The AraC effector-binding domain-containing protein from Bacilli poses a problem of mixed chemistry. Its site combines aromatic and aliphatic side chains from helices and strands with polar, partly acidic loops, so a binder has to cover nonpolar surface while accommodating charged groups nearby. The binder here is a 124-residue nanobody. All structures and changes in binding described below are computed predictions, not measurements.

Target sequence: MELTIISSVRTNNFNDDRLMEKIAGLWKEASSHLNQNQIIYGVYHNYESDYKGDYTLSIAIEDSQGNPSLKIPKNGNYEIVHVDTTDEQGVVHTWKKIWESEDSRTLTRAYTYDFEKYYPNGDIEIYIAIEH

Starting nanobody: QVQLVESGGGLVQTGDSLRLSCAASGRTDSLRGMGWFRQAPGKERELVAAITIVRGTTYYADFAKGRFTISRDNAKNMLYLRMSSLKPEDTAVYYCAAMHAFTGITEEEMYVYWGQGTQVTVSS

The predicted pose of the binder on its target:
Amino acid sequence: MELTIISSVRTNNFNDDRLMEKIAGLWKEASSHLNQNQIIYGVYHNYESDYKGDYTLSIAIEDSQGNPSLKIPKNGNYEIVHVDTTDEQGVVHTWKKIWESEDSRTLTRAYTYDFEKYYPNGDIEIYIAIEH
Amino acid sequence: QVQLVESGGGLVQTGDSLRLSCAASGRTDSLRGMGWFRQAPGKERELVAAITIVRGTTYYADFAKGRFTISRDNAKNMLYLRMSSLKPEDTAVYYCAAMHAFTGITEEEMYVYWGQGTQVTVSS
């Protein structure tokens, strides 16, 4: 899967008191390059360690010009989780459940590329790279 | 760039109804959420209601449930807040706000565009 990065930020879920400001700015920066009819990706990559460490979050779209910024393996193993979009904190709650599964060792993450997939119809899926 | 302009505020009496309007202009096609916030004198600004752009899913603060209705007209890029059974404690400046992110619709920090505000005063 070949993507073009529109905007990126480096942050930490637990140790960055500017997290929300950075996330809002990330989407605002991307906004001039987005439209209503495309799938939008929130890609988590360049992990320092596990979910407690620093990471890069990139807003990306499918590459159309033959010069992608990211190449995500199509044949990777993913756990795919559908987000409850009626829950105002659905994405956050979904990540918390993923972290709980990881902490209990019922999920073994690869920490390569993980992504949120935002569909034009409002559906949201989270793809988590897993080890065999 | 997005500009937001509120209208419809004013002086009303306890028990009255009032409809606020917000006109959005500029690059609105990448917005994913809009909301109404209010700030009473000496208090922090607080969420009143929010609505998602694609599905029209609504969220209300507890004090607004059953009394206020948020709605949107996509074709006109208009956001509305219909307020009924108004009380003196609803006296505040009401702000229209908008955001690009798909998450955090109830979080003030996620809103990156703000109107100038419109005063609502409810007399006893």

Numbering is sequential along each chain and follows no antibody scheme. In the starting model, the nanobody's CDR3 lies along the target helix bearing Met20, Ile23, Trp27 and Lys28. From CDR2, Arg55 forms a salt bridge with target Asp123, while CDR1 meets target Ser31, Ser32 and Gln36.

## Mutant 1: H100N

Carrying H100N, the modelled complex appears more stable than the starting one. In CDR3, His100 rests against target Trp27, Lys28 and Ser31, and Asn100 keeps those neighbours. A smaller, neutral amide may fit this partly polar helix face more comfortably, though the contacts alone do not explain the gain. H100N is carried forward.

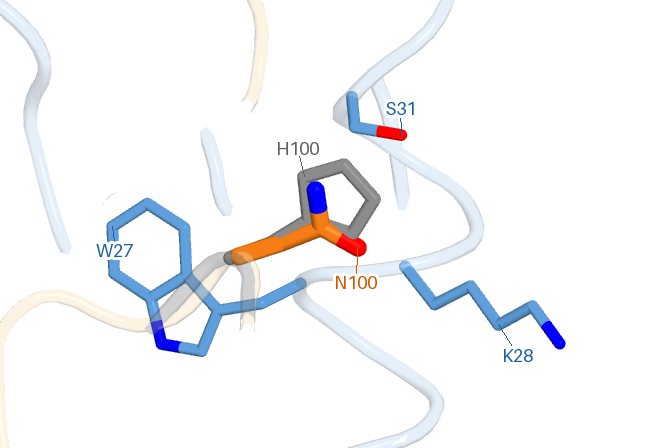
H100N, with the old side chain in gray, the new one in orange, and target Trp27, Lys28 and Ser31 in blue. In every panel, a dashed line is a polar contact in that particular model; only those that persist from model to model count as bonds in the text.

## Mutant 2: T103Y

In silico, the T103Y mutant's affinity improves over the best design so far. Thr103 in CDR3 touches only target Val91, whereas tyrosine also reaches Ile23 and Tyr118. The larger ring probably covers nonpolar surface that threonine leaves open. T103Y is kept alongside H100N.

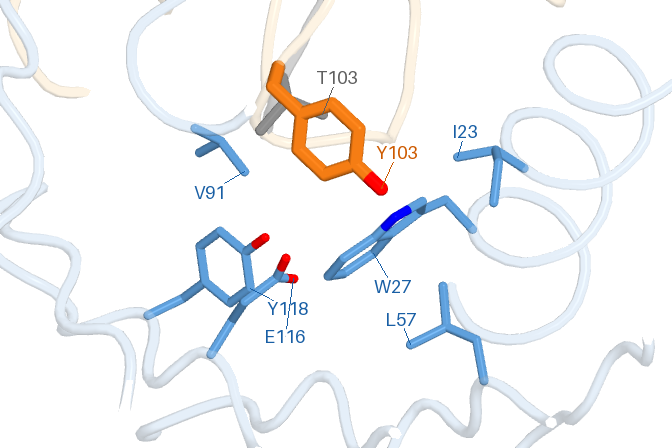
T103Y among target Ile23, Trp27, Val91 and Tyr118.

## Mutant 3: F102L

Incorporating F102L is predicted to reduce affinity. Like Phe102 in CDR3, leucine contacts target Trp27, Ile40 and Tyr118, but it may fit these largely aromatic neighbours less well than a flat ring. Binder Tyr103 also loses target Ile23, and binder Arg27 loses its hydrogen bonds to the target backbone at Ser31 and Ser32. A new hydrogen bond from binder Glu107 to target Gln89 does not appear to compensate, so Phe102 stays.

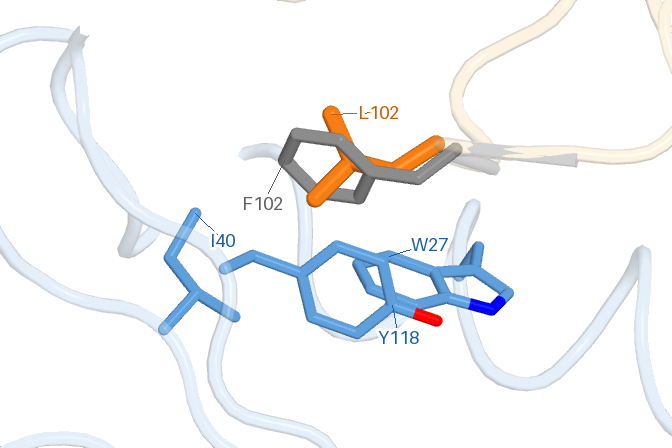
F102L beside target Trp27, Ile40 and Tyr118.

## Mutant 4: F102Y

Against the target, the F102Y form is predicted to perform on a par with the best design so far. Tyrosine preserves both the ring and its contacts with target Trp27, Ile40 and Tyr118. The added hydroxyl brings no evident benefit, and the mutation is not kept.

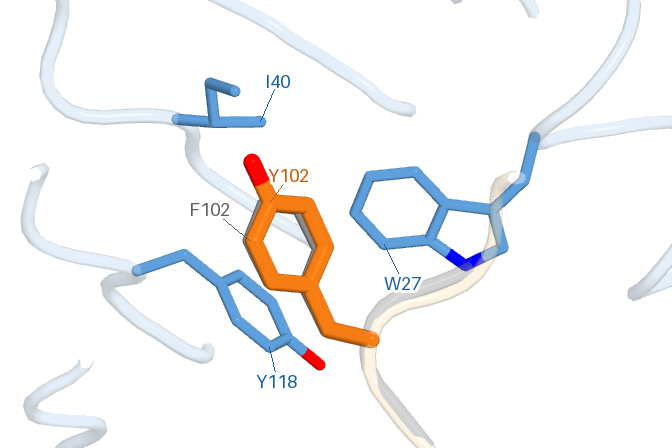
F102Y with target Trp27, Ile40 and Tyr118.

## Mutant 5: I53Q

With I53Q, the modelled complex appears as stable as that of the best design so far. Neither residue at this CDR2 position holds a lasting contact with the target, which may be why the change in polarity is tolerated. Binder Tyr103 loses contact with target Tyr118 at no apparent cost. Ile53 is retained.

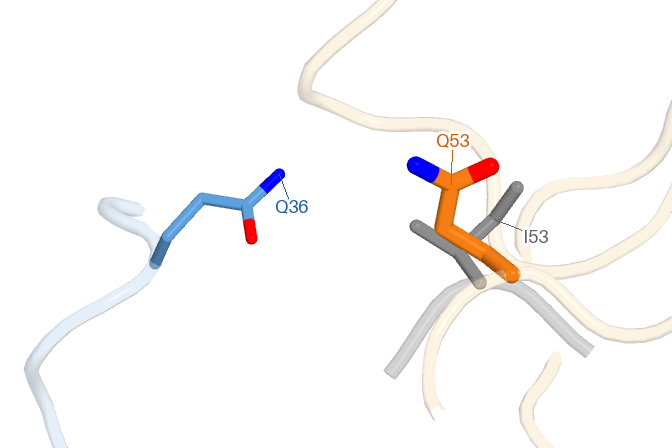
I53Q shown with target Gln36.

## Mutant 6: F102W

The F102W mutant's computed affinity is about level with the best design so far. Tryptophan meets target Trp27, Ile40 and Tyr118 just as phenylalanine does. There seems to be room for a larger aromatic group, but the extra bulk finds no new partner, and Phe102 remains.

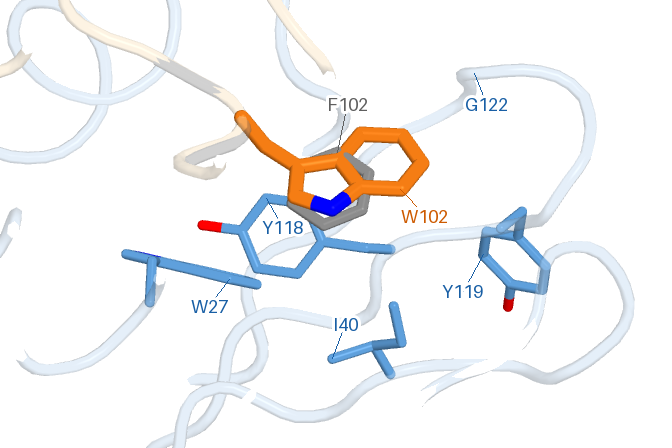
F102W among target Trp27, Ile40, Tyr118, Tyr119 and Gly122.

## Mutant 7: Y103V

Incorporating Y103V is expected to reduce affinity. Valine keeps the contact with target Val91 but gives up Ile23 and Tyr118, much like the original threonine. Hydrophobicity without reach appears insufficient here, so Tyr103 stays.

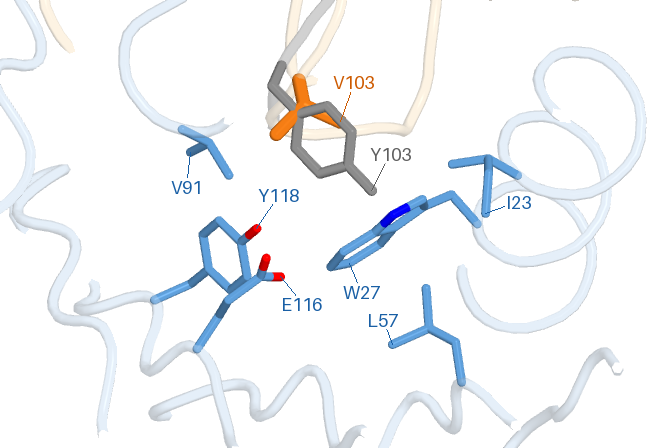
Y103V with target Ile23, Trp27, Val91 and Tyr118.

## Mutant 8: D29E

In the model, the D29E form performs about as well as the best design so far. Asp29 in CDR1 hydrogen-bonds through its backbone to target Gln36, while Glu29 keeps the charge but has no persistent contact. That bond probably contributes little. The mutation is set aside.

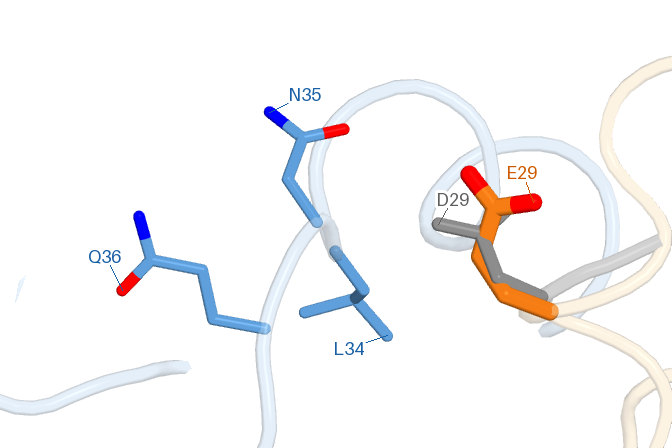
D29E near target Leu34, Asn35 and Gln36.

## Mutant 9: Y103S

Carrying Y103S, the complex is predicted to be less stable than that of the best design so far. Serine touches target Val91 but falls short of Ile23 and Tyr118. Small polar and small nonpolar residues now give the same result, which points to the missing ring as the cause. Tyr103 is retained.

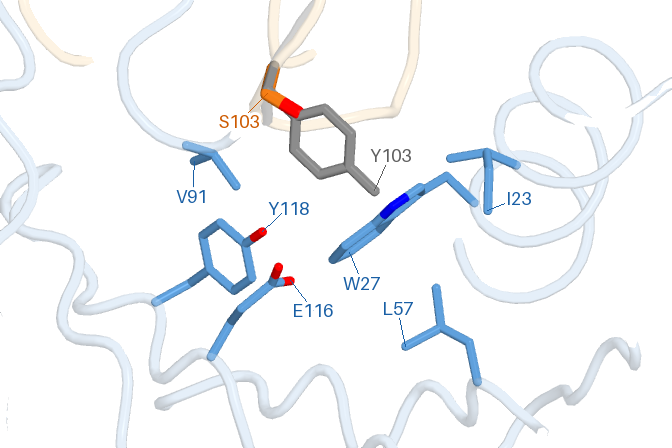
Y103S beside target Ile23, Trp27, Val91 and Tyr118.

## Mutant 10: T106I

In silico, the T106I mutant's affinity is on par with the best design so far. This CDR3 position shifts its contact from target Glu88 to Gln89, and binder Thr57 picks up target Thr86. Such a polar loop probably offers little reward for a more hydrophobic side chain. Thr106 stays.

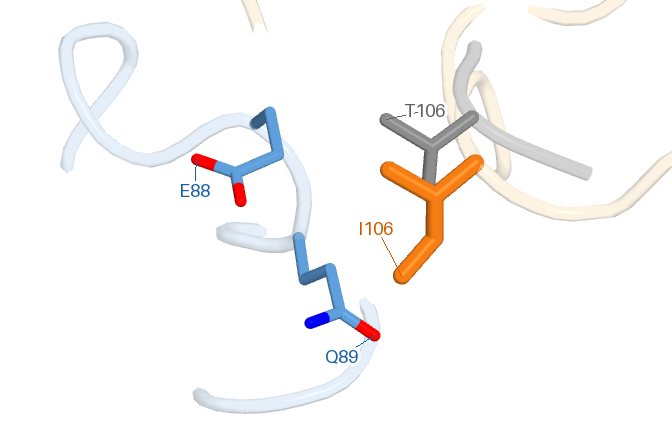
T106I next to target Glu88 and Gln89.

## Mutant 11: N100D

Introducing N100D is predicted to weaken binding. Aspartate keeps asparagine's contacts with target Trp27, Lys28 and Ser31, but forms no salt bridge with the lysine. Since the shapes are similar, a likely cost is stripping water from a charged group. Binder Tyr103 also loses target Tyr118, although that loss is tolerated with I53Q. Asn100 remains.

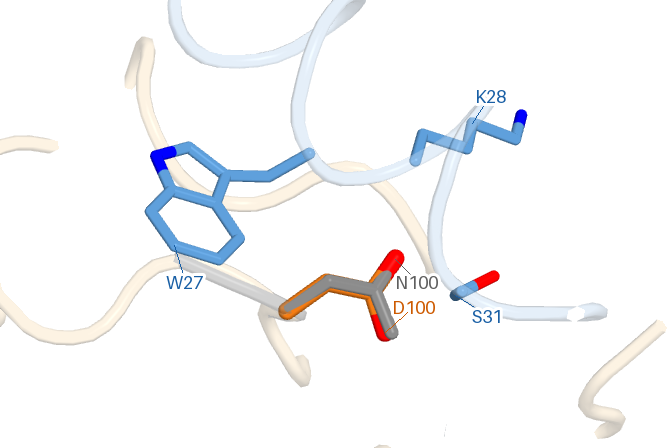
N100D with target Trp27, Lys28 and Ser31.

## Mutant 12: F102I

Against the target, the F102I form is predicted to perform far worse than the best design so far. Isoleucine still touches target Trp27 and Tyr118 but no longer reaches Ile40, and binder Tyr103 loses target Ile23. A side chain that branches close to the backbone may both underfill the ring's space and disturb its neighbour. The mutation is dropped.

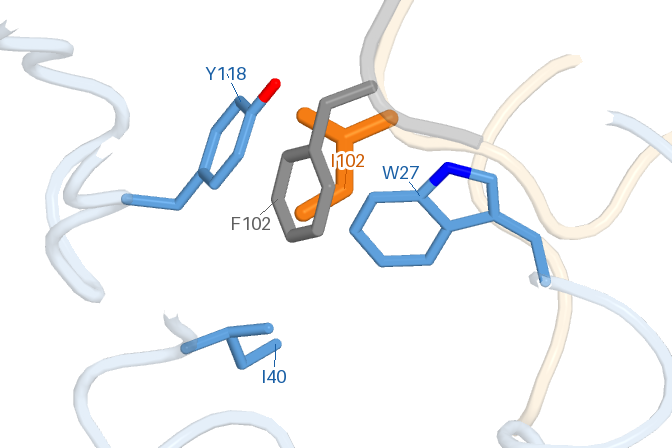
F102I among target Trp27, Ile40 and Tyr118.

## Mutant 13: G104Y

Carrying G104Y, the modelled complex appears more stable than that of the best design so far. Gly104 in CDR3 only grazes target Glu88, whereas tyrosine lies against target Met20 and Val92, plausibly burying more nonpolar surface.

Other contacts shift too. Binder Arg55 settles against target Thr85, and binder Thr57 hydrogen-bonds to that residue's backbone and touches target Thr86. Hydrogen bonds from binder Arg27 and Arg55 to the target backbone at Ser32 and Asn121, respectively, disappear, as does the contact of binder Tyr103 with target Tyr118. The gain may therefore reflect more than the new ring alone. G104Y joins H100N and T103Y.

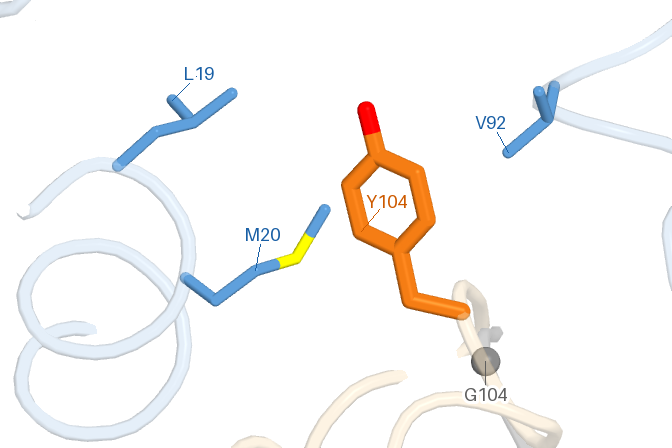
G104Y beside target Leu19, Met20 and Val92.

## Mutant 14: F102Y beside Tyr104

With Tyr104 in place, the F102Y mutant's computed affinity is on par with the best design so far. Tyrosine keeps target Trp27 and Tyr118 but this time loses Ile40. This suggests that a ring against the target's aromatic residues matters more than touching Ile40. Phe102 is retained.

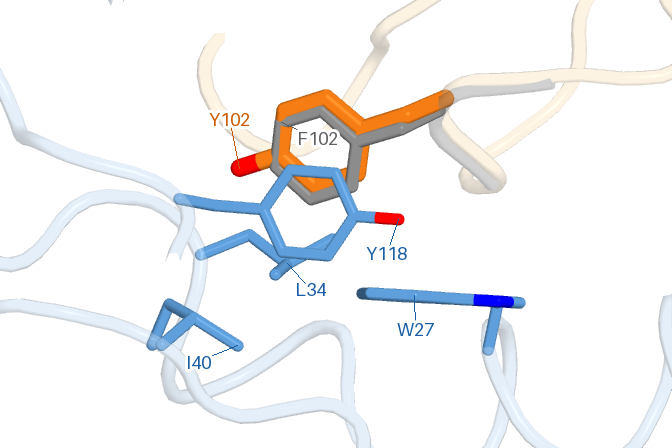
F102Y with target Trp27, Leu34, Ile40 and Tyr118.

## Mutant 15: F102L beside Tyr104

Incorporating F102L into the same background is predicted to reduce affinity sharply. Leucine holds target Trp27 and Tyr118 but loses Ile40, and binder Tyr103 loses the hydrogen bond it now makes to target Trp27. New contacts from binder Tyr103 to target Tyr118 and from binder Tyr104 to target Ile23 do not offset this. Leucine falls behind in both backgrounds, consistent with a need for an aromatic ring, so Phe102 stays.

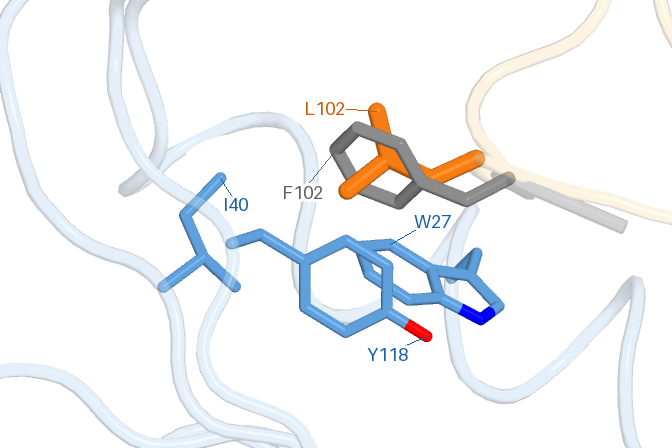
F102L shown with target Trp27, Ile40 and Tyr118.

## Mutant 16: I105K

Against the target, the I105K form is expected to perform far worse than the best design so far. Ile105 in CDR3 rests against target Glu88, but lysine hardly reaches it and forms no salt bridge despite the opposite charge. Isoleucine may also support the shape of CDR3, though the contacts do not fully explain so large a loss. Ile105 remains.

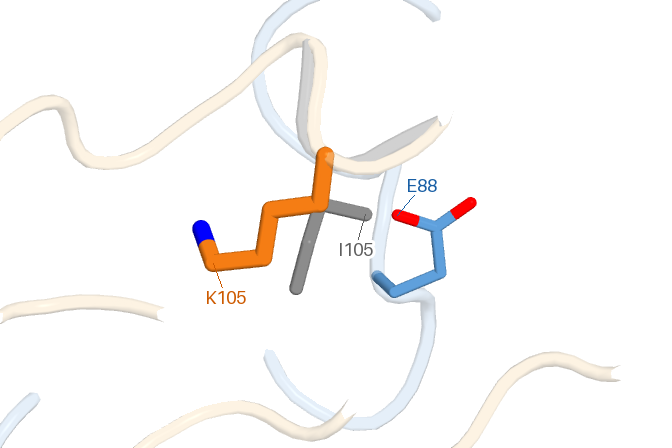
I105K near target Glu88.

## Mutant 17: Y103K

With Y103K, the modelled complex appears less stable than that of the best design so far. Lysine keeps target Val91 and gains a hydrogen bond to Tyr44 and a salt bridge with Glu116. It gives up tyrosine's packing against target Ile23 and Trp27, along with the hydrogen bond to Trp27. Elsewhere, binder Arg55 regains its bond to the backbone of target Asn121, and binder Tyr104 touches target Ile23. The new interactions probably cannot repay the loss of the ring and the cost of burying a charge. Tyr103 is kept.

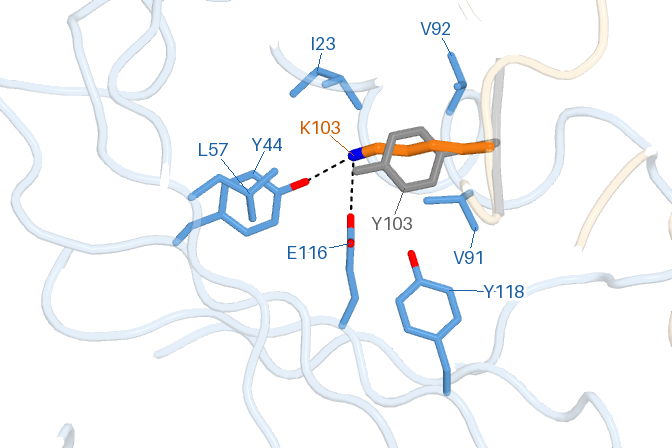
Y103K among target Ile23, Tyr44, Val91 and Glu116.

## The final design

The best design overall carries H100N/T103Y/G104Y. It is predicted to bind far better than the starting nanobody, and its interface is modelled with confidence.

Final nanobody: QVQLVESGGGLVQTGDSLRLSCAASGRTDSLRGMGWFRQAPGKERELVAAITIVRGTTYYADFAKGRFTISRDNAKNMLYLRMSSLKPEDTAVYYCAAMNAFYYITEEEMYVYWGQGTQVTVSS

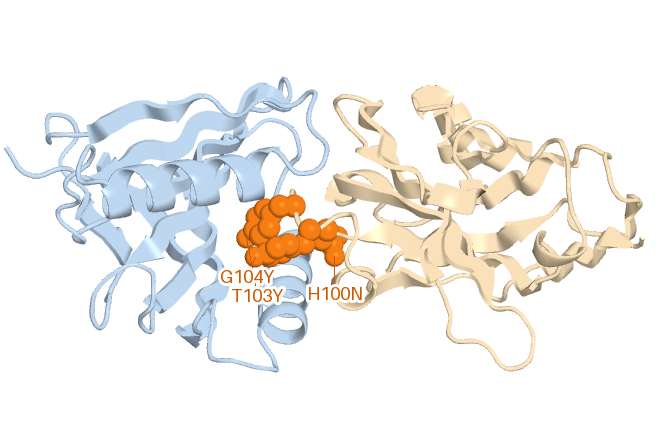
The whole final complex, with the target in pale blue, the binder in pale orange and the side chains that differ from the start as orange spheres.

## What this target wants

The predictions favor a run of aromatic side chains in CDR3. Binder position 102 needs a ring against target Trp27 and Tyr118, with Phe, Tyr and Trp faring similarly. Tyr103 covers target Ile23, Trp27 and Val91 and hydrogen-bonds to Trp27, while Tyr104 extends the cover to target Met20 and Val92. On either side, the models prefer neutral Asn100 to His or Asp, and Ile105 to Lys.

Binder Met110 against the target helix and the salt bridge from binder Arg55 to target Asp123 appear in both the starting and final models, though neither position is tested by mutation. The mutations tried at binder positions 29, 53 and 106 make little predicted difference.

The predictions argue against aliphatic residues at 102, small residues at 103, and the charges tried at 100, 103 and 105, even with an opposite charge nearby on the target. At the centre of this site, they favor uncharged side chains that fit closely and cover nonpolar surface.